# An antibody against a homeodomain-like protein

A histidine near the start of a target helix sat where the antibody's two chains met, touched by both. Around it lay acidic side chains, a polar loop and a hydrophobic helix face. The target was a homeodomain-like domain-containing protein from Enterobacterales, possibly just one domain of it, and the binder was an antibody Fv. Every structure and binding outcome here was a prediction, with no affinity measurement behind it.

Target sequence: MESRRMWTRKEIQFVRENAGKMTAQEMGNHINRTRSAICAQANRWGISVQVQTASDHDAWLCRELYKEGLTIPVIAEKMELSSRTVSNIVFSGAN

Starting antibody: VH: EVQLEQSGAELMKPGASVKISCKATGYKITDSFMEWIKQRPGHSLEWIGEIFVLKGKTYYNEKVKGKVTFTADASSNTAYMQLSSLTSEDSAVYYCARARRGYRYWGQGTTLTVSS VL: DIELTQSPATLSVTPGDSVSLSCRASQSVGNRLHWYQQKSHESPRLLIKYTSQSASGIPSRFSGSGSGTDFTLSINSVETEDFGVYFCQQFQYFQMTFGGGTKLDIK

Folding the sequences together gives this model.
Amino acid sequence: MESRRMWTRKEIQFVRENAGKMTAQEMGNHINRTRSAICAQANRWGISVQVQTASDHDAWLCRELYKEGLTIPVIAEKMELSSRTVSNIVFSGAN
Amino acid sequence: EVQLEQSGAELMKPGASVKISCKATGYKITDSFMEWIKQRPGHSLEWIGEIFVLKGKTYYNEKVKGKVTFTADASSNTAYMQLSSLTSEDSAVYYCARARRGYRYWGQGTTLTVSS
Amino acid sequence: DIELTQSPATLSVTPGDSVSLSCRASQSVGNRLHWYQQKSHESPRLLIKYTSQSASGIPSRFSGSGSGTDFTLSINSVETEDFGVYFCQQFQYFQMTFGGGTKLDIK
Repeated sequence: MESRRMWTRKEIQFVRENAGKMTAQEMGNHINRTRSAICAQANRWGISVQVQTASDHDAWLCRELYKEGLTIPVIAEKMELSSRTVSNIVFSGAN
Repeated sequence: EVQLEQSGAELMKPGASVKISCKATGYKITDSFMEWIKQRPGHSLEWIGEIFVLKGKTYYNEKVKGKVTFTADASSNTAYMQLSSLTSEDSAVYYCARARRGYRYWGQGTTLTVSS
Repeated sequence: DIELTQSPATLSVTPGDSVSLSCRASQSVGNRLHWYQQKSHESPRLLIKYTSQSASGIPSRFSGSGSGTDFTLSINSVETEDFGVYFCQQFQYFQMTFGGGTKLDIK
């Protein structure tokens, strides 16, 4: 059984700030923790790591804002979604 | 700390118009959407619509078409909702609110009473 | 528009009891459902987002579950400050809607 090192305050804050916004794998890549370690520790804290996905309401707004000339990063910030999610919505072409 | 402060209670006559304000502190209203919600006494909440303040784009619930107008003033960091042609059905508490992933921040509510 | 039917309309409990509040959607909303608490003369308070994700600062005794059309808010060991009305909200479709509410009365 491997004994895990204590999670640092910075690592805890990073997970709390990014859970729901990026995948557990992406978070792990940023702080050198495995996806499994992120999921296990978040579960112990009662924090969901499931990415908060766009609704049909969100998707429609993202497309409208893109038509208005806003860039993907700006739309993502204003919609509180990841840039990847917004890019997928805008460039998938569904209307 | 994000705070939304709404204008005070209004007592109005049928047929009049009213403008309710929502002043934000702790962020710039151009950074996000402002949501508006209605609650009649003893009833549930009703989504009225939203304004994307940066571009002044407004999106309304179809049920309030022609009744409601959203505006905003970036210099005073204040959003507004105007209700026109008031009837008794417009008597309610009105809230401004924000955040896309659940409404975390709410104004304190503005009570509108429309009576003849 | 999507109708959200909450049951029961009123629930009276003793502090320490555990309760479940139901929200049923007329069509699937996936996991795009939030829960709010509203105490008398106050603005609503966000409790649960995306069906089961606790909002910041919410006590662990509140939890959410379900999917599609059938959703539950659970309160484990109700406290006196929990009285009030609980609303569900779907945000899947453009016309976002709220349920009629469940009033939790505490003796």

Residues were numbered sequentially along each chain, not by an antibody scheme. Each mutant was made from the best design so far, the incumbent, and compared with it.

## The loops flanking target His57 and Asp58

The first mutant combined heavy-chain p.Arg101Gln with light-chain p.Arg32Val. Heavy-chain Arg101 had formed a salt bridge with target Asp58 and a hydrogen bond to the Met79 backbone, while light-chain Arg32 had engaged the target loop from Thr53 to Ser55. Predicted binding was much weaker. No reliable pose emerged, though shortening both arginines plausibly removed polar anchors.

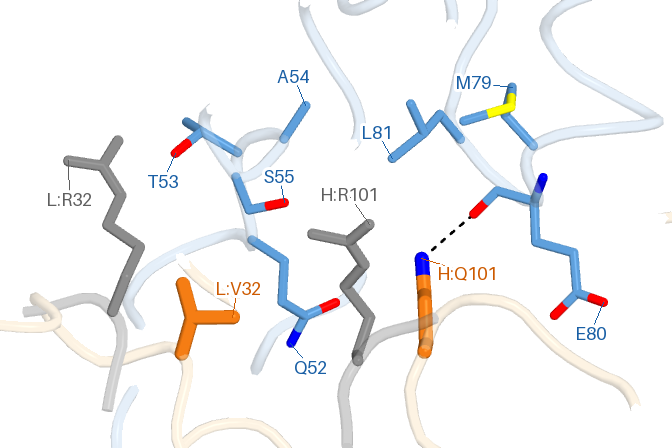
Heavy-chain p.Arg101Gln and light-chain p.Arg32Val near target Thr53, Ser55 and Met79, with old side chains gray, new ones orange and target residues blue. These views use one predicted model apiece and draw its polar contacts as dashes; the discussion ignores those that don't recur across predictions.

Heavy-chain p.Ser32Thr and p.Ala99Leu changed residues that had only grazed target Lys78 and Glu80, respectively. The pair was predicted to be severely damaging, and the complex could not be modelled with confidence. Such faint contacts did not explain this; the added bulk may have distorted the binding loops.

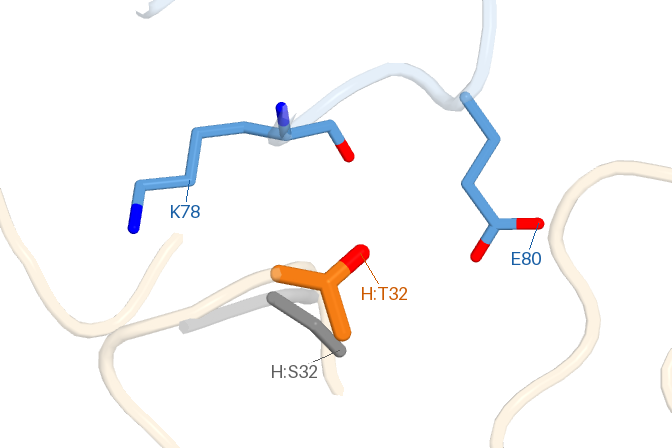
Heavy-chain p.Ser32Thr, laid onto the earlier pose, near target Lys78 and Glu80.

Next, heavy-chain p.Arg101Tyr replaced a partner of target Asp58, and light-chain p.Phe91Gln replaced a ring resting on target Ser55. Predicted affinity was far lower, with no dependable pose. Tyrosine, like glutamine, cannot form a salt bridge, which suggested a need for charge at heavy-chain position 101, although neither mutation was tested alone.

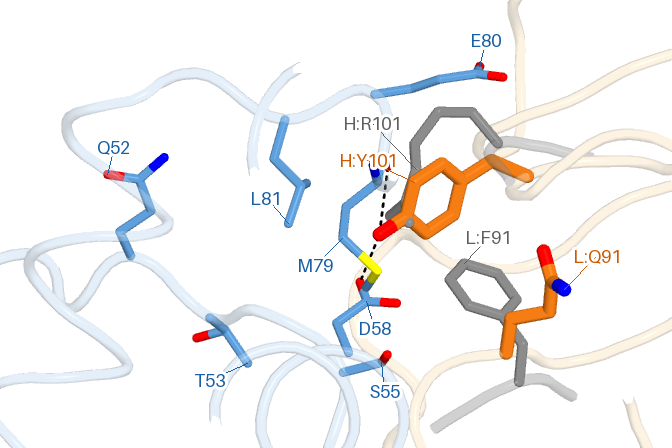
Heavy-chain p.Arg101Tyr and light-chain p.Phe91Gln near target Ser55, Asp58 and Met79.

Heavy-chain p.Arg100Glu came with light-chain p.Phe94Pro. The arginine had paired with target Asp58 and lain against Met79 and Glu80; the phenylalanine had touched target His57 and Trp60 and made a backbone hydrogen bond to His57. This mutant was predicted to be very harmful, and its placement was uncertain. Glutamate probably repelled the acidic patch, while proline lacks the amide hydrogen that a backbone can donate.

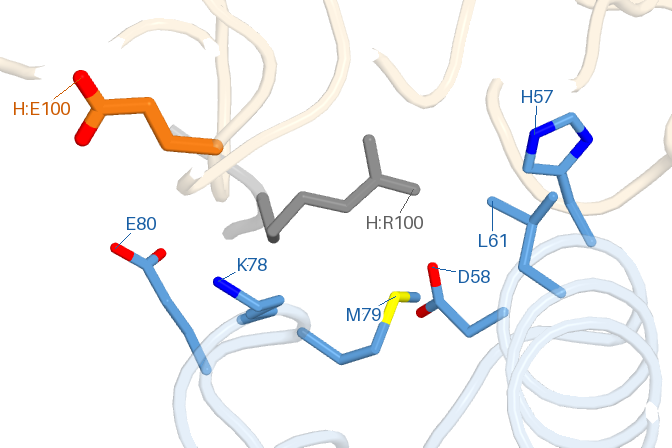
Heavy-chain p.Arg100Glu among target Asp58, Met79 and Glu80.

Light-chain p.Arg32Gly and p.Phe94Trp revisited the arginine on the target's Thr53 loop and the ring against target His57 and Trp60. Predicted binding was weaker. Glycine made no steady contact, tryptophan kept only the His57 packing, and light-chain Gln92 lost hydrogen bonds to target Asp56 and His57. The larger ring may have crowded this junction while glycine left the loop unsupported.

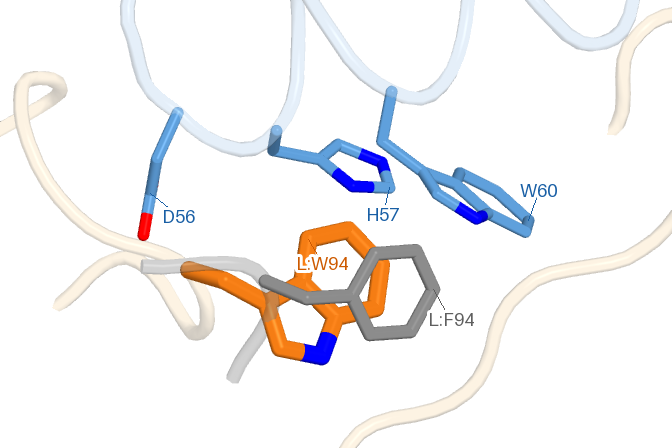
Light-chain p.Phe94Trp beside target Asp56, His57 and Trp60.

Heavy-chain p.Glu50Gln and light-chain p.Gln92Leu altered side chains that had hydrogen-bonded to target His57 and Asp56, respectively. Together they were predicted to be highly damaging. No trustworthy pose was available, but disruption of the polar network around the histidine was a reasonable inference.

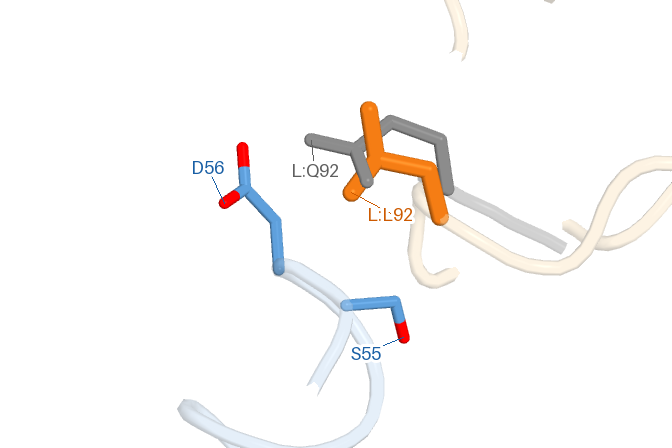
Light-chain p.Gln92Leu, laid onto the earlier pose, near target Ser55 and Asp56.

## The helix face and the rim at target Gln52

Heavy-chain p.Tyr59Phe was paired with light-chain p.Tyr93Ser. The heavy-chain tyrosine had rested on target Trp60 and Leu61, whereas the light-chain one had merely brushed Asp56 and His57. Predicted affinity was higher, and this mutant became the incumbent. Heavy-chain Phe59 kept the packing and also reached target Glu64, which gained a salt bridge from heavy-chain Lys57. Light-chain Ser93 made a backbone hydrogen bond to target His57. Shedding a hydroxyl and a little-used ring may have let the helix settle better, despite some contacts lost elsewhere.

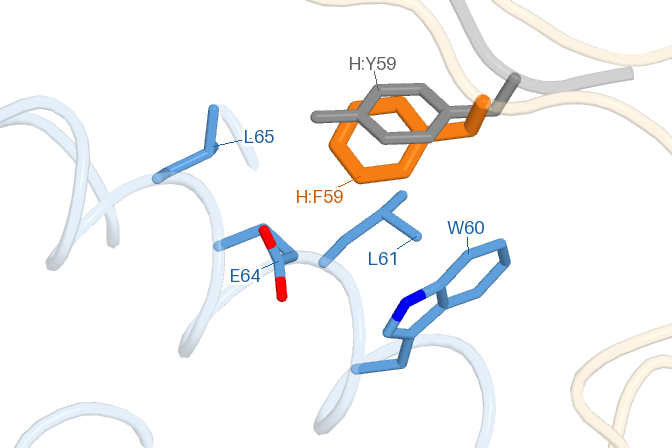
Heavy-chain p.Tyr59Phe with target Trp60, Leu61, Glu64 and Leu65.

Light-chain p.Lys49Arg and p.Gln53Glu changed a framework lysine with no stable target contact and a glutamine that now only skimmed target Gln52. They were predicted to be harmless but offered no gain, so the incumbent stayed. Both new residues remained peripheral, which probably explained the tolerance.

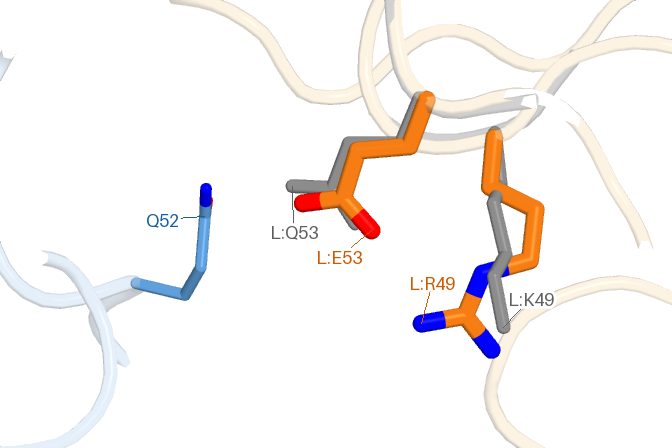
Light-chain p.Gln53Glu and p.Lys49Arg with target Gln52, the old binder laid onto the new pose.

Heavy-chain p.Arg100Leu and light-chain p.Tyr50Thr replaced the arginine lying along target Met79 and Glu80 and the tyrosine against target Gln52. Predicted binding was far weaker, leaving no credible pose. Leucine, like glutamate earlier, removed positive charge near an acidic surface, though losing the tyrosine could also have been responsible.

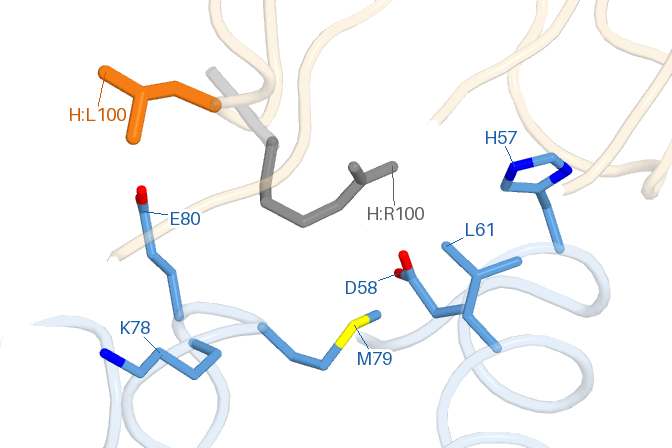
Heavy-chain p.Arg100Leu, laid onto the earlier pose, near target Asp58, Met79 and Glu80.

In heavy-chain p.Phe59Ser with light-chain p.Tyr50Leu, the rings on target Trp60, Leu61 and Glu64 and on target Gln52 were both exchanged. The result was a much lower predicted affinity. Serine scarcely reached the helix, and leucine held no lasting contact. Lost aromatic packing at either site was a likely cause.

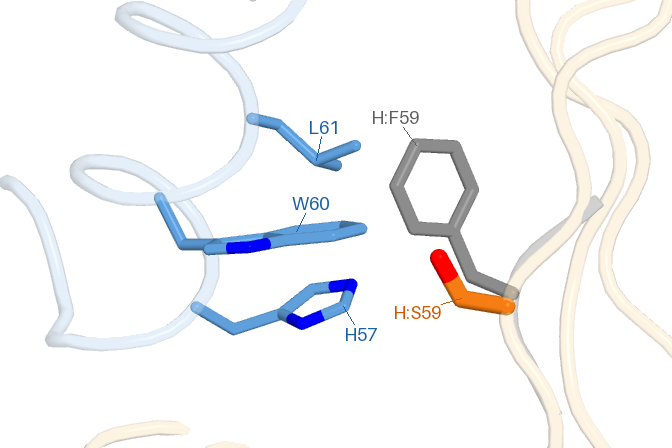
Heavy-chain p.Phe59Ser near target His57, Trp60 and Leu61, the old binder laid onto the new pose.

Heavy-chain p.Phe52Leu changed a ring touching target Leu65, Leu70 and Lys78, while light-chain p.Tyr50Phe took the hydroxyl from the partner of target Gln52. The combination was predicted to be very harmful. Leucine no longer reached Leu70, phenylalanine made no steady contact, and salt bridges to target Lys78 and Glu64 disappeared. Even these conservative mutations apparently changed how the surfaces fitted.

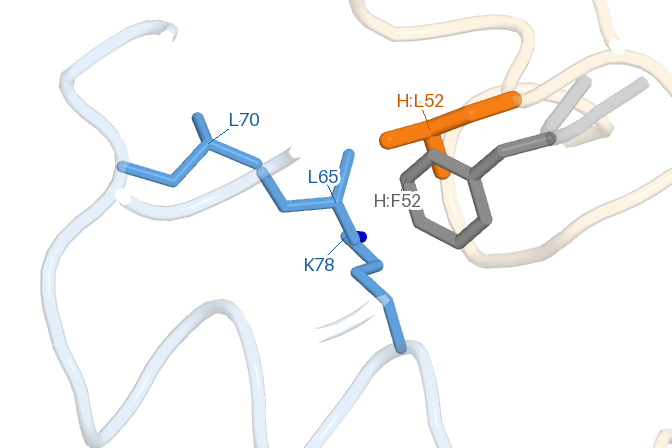
Heavy-chain p.Phe52Leu with target Leu65, Leu70 and Lys78.

## The light-chain loops along target Thr53 to Asp56

Light-chain p.Arg32Tyr and p.Phe94Leu changed the arginine along target Thr53 to Ser55 and the phenylalanine now against target Asp56 and Trp60. Predicted binding was stronger, and both mutations entered the incumbent. Tyrosine preserved the hydrogen bonds to Thr53 and the Ala54 backbone while adding packing against both. Leucine retained its predecessor's contacts, including the backbone bond to target His57. Unlike valine or glycine, tyrosine could offer both a broad surface and a polar tip, and leucine perhaps fitted where tryptophan and proline had not. Their contributions could not be separated.

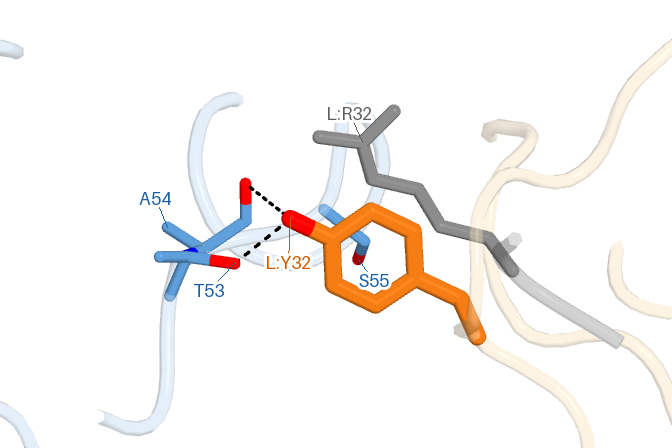
Light-chain p.Arg32Tyr beside target Thr53, Ala54 and Ser55.

Heavy-chain p.Lys57Asn accompanied light-chain p.Gln92Lys. The original lysine had formed salt bridges with target Glu64 and Glu68, and the glutamine had hydrogen-bonded to target Asp56 and His57. Predicted affinity was lower. Asparagine hydrogen-bonded to Glu68, and the new lysine paired with Asp56 but gave up glutamine's packing there. The new salt bridge apparently did not repay the losses.

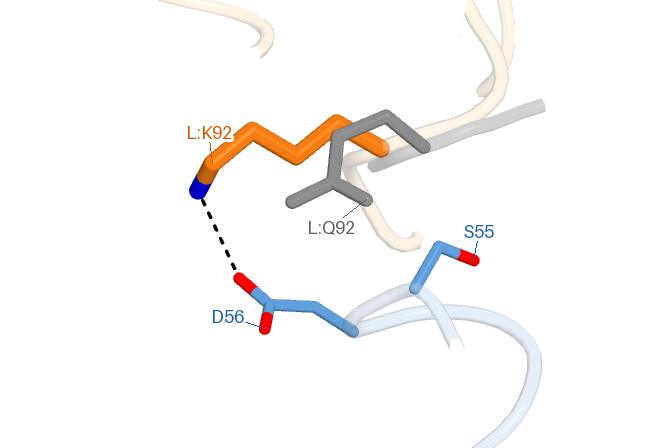
Light-chain p.Gln92Lys near target Ser55 and Asp56.

Heavy-chain p.Leu54Lys and light-chain p.Phe91Leu replaced a leucine just touching target Lys78 and the ring on target Ser55. The pair was predicted to be tolerated, without displacing the incumbent. The lysine found no stable partner, and light-chain Leu91 lost the packing but kept the backbone hydrogen bond to Ser55. That bond may have mattered more than the ring.

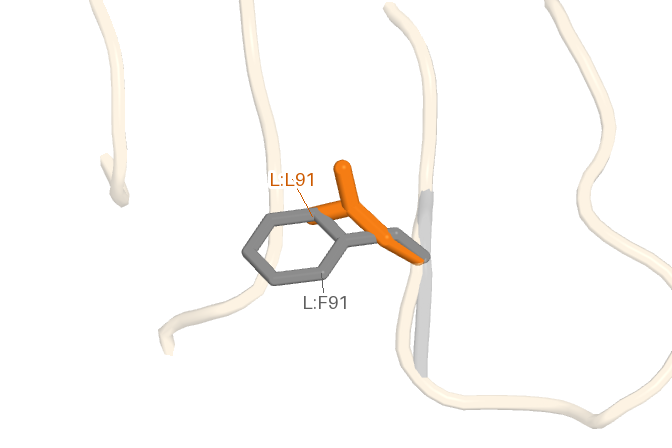
Light-chain p.Phe91Leu, the old binder laid onto the new pose, with no target residue close enough to draw.

## The patch at target Trp60 and Glu64

Heavy-chain p.Phe59Ile and light-chain p.Tyr50Arg returned to the rings on the target's Trp60 patch and Gln52. This mutant had weaker predicted binding. Isoleucine touched target Trp60 and Leu61 but missed Glu64, arginine made no persistent contact, and heavy-chain Lys57 lost its salt bridge to target Glu68. Hydrophobicity alone seemed a poor substitute for a flat ring, though the light-chain mutation could equally have mattered.

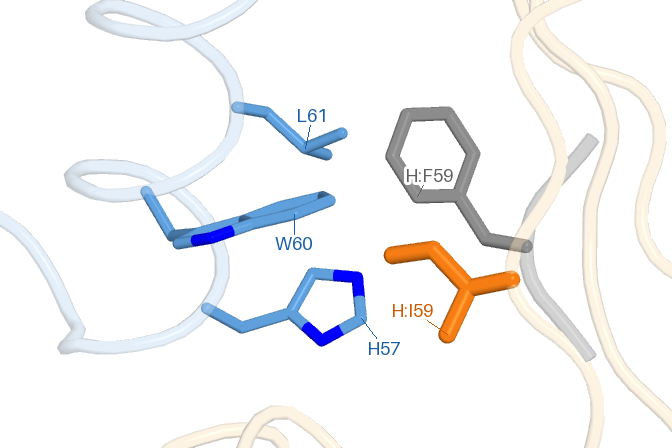
Heavy-chain p.Phe59Ile near target His57, Trp60 and Leu61, the old binder laid onto the new pose.

Heavy-chain p.Phe59Tyr restored the hydroxyl to the ring on target Trp60, Leu61 and Glu64, while light-chain p.Asn31Tyr changed a residue without steady target contact. The pair was predicted to be damaging. Heavy-chain Tyr59 kept the packing and light-chain Tyr31 reached target Met22, but heavy-chain Lys57 and Arg101 lost their salt bridges to target Glu64 and Asp58, respectively. The Glu64 bridge had first appeared when the hydroxyl was removed, hinting that the hydroxyl interfered with it, although no mutant isolated this effect.

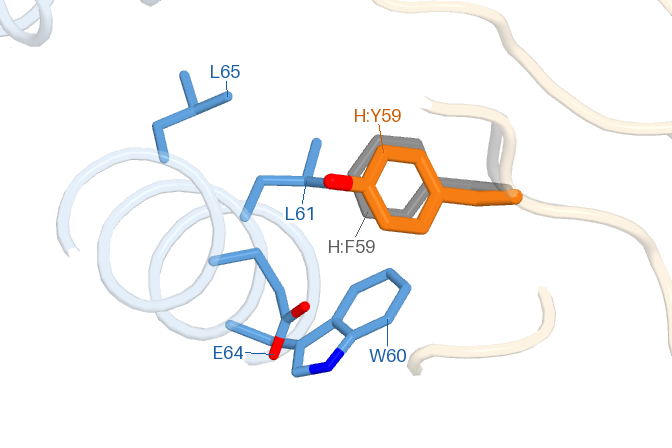
Heavy-chain p.Phe59Tyr near target Trp60, Leu61 and Glu64, the old binder laid onto the new pose.

## The whole interface

The best design carried heavy-chain p.Tyr59Phe and light-chain p.Arg32Tyr, p.Tyr93Ser and p.Phe94Leu. Its predicted binding was stronger than the starting antibody's, and its interface was modelled with moderate confidence.

Final antibody: VH: EVQLEQSGAELMKPGASVKISCKATGYKITDSFMEWIKQRPGHSLEWIGEIFVLKGKTFYNEKVKGKVTFTADASSNTAYMQLSSLTSEDSAVYYCARARRGYRYWGQGTTLTVSS VL: DIELTQSPATLSVTPGDSVSLSCRASQSVGNYLHWYQQKSHESPRLLIKYTSQSASGIPSRFSGSGSGTDFTLSINSVETEDFGVYFCQQFQSLQMTFGGGTKLDIK

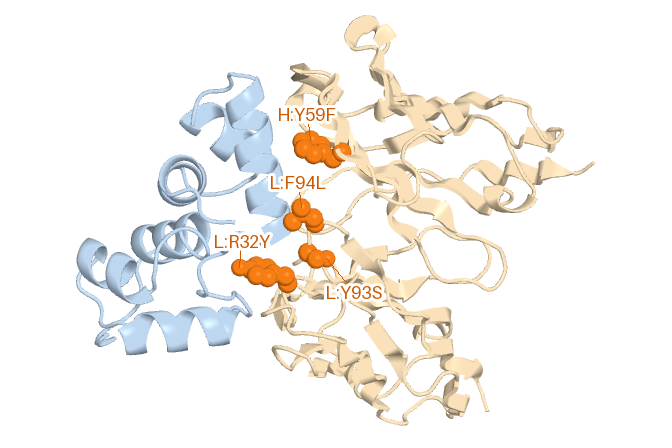
The final complex, with the target pale blue, the binder pale orange and side chains that differ from the start as orange spheres.

Because mutations always came in pairs, preferences at single positions remained inferences. The predictions favored positive charge facing the target's acids: heavy-chain Arg100 and Arg101 at target Asp58, and heavy-chain Lys57 at target Glu64 and Glu68. On the hydrophobic face they favored phenylalanine at heavy-chain positions 52 and 59, alongside the unmutated heavy-chain Phe33.

Around target Asp56 and His57, they favored hydrogen bonding from heavy-chain Glu50 and light-chain Gln92, with a small residue at light-chain position 93 and a medium-sized hydrophobic one at 94. Along the target loop from Gln52 to Ser55, they favored tyrosines at light-chain positions 32 and 50. They argued against neutralizing the heavy-chain arginines, shrinking the rings on the helix face, replacing light-chain Tyr50, enlarging heavy-chain Ser32 and Ala99 together, or putting proline or tryptophan at light-chain position 94.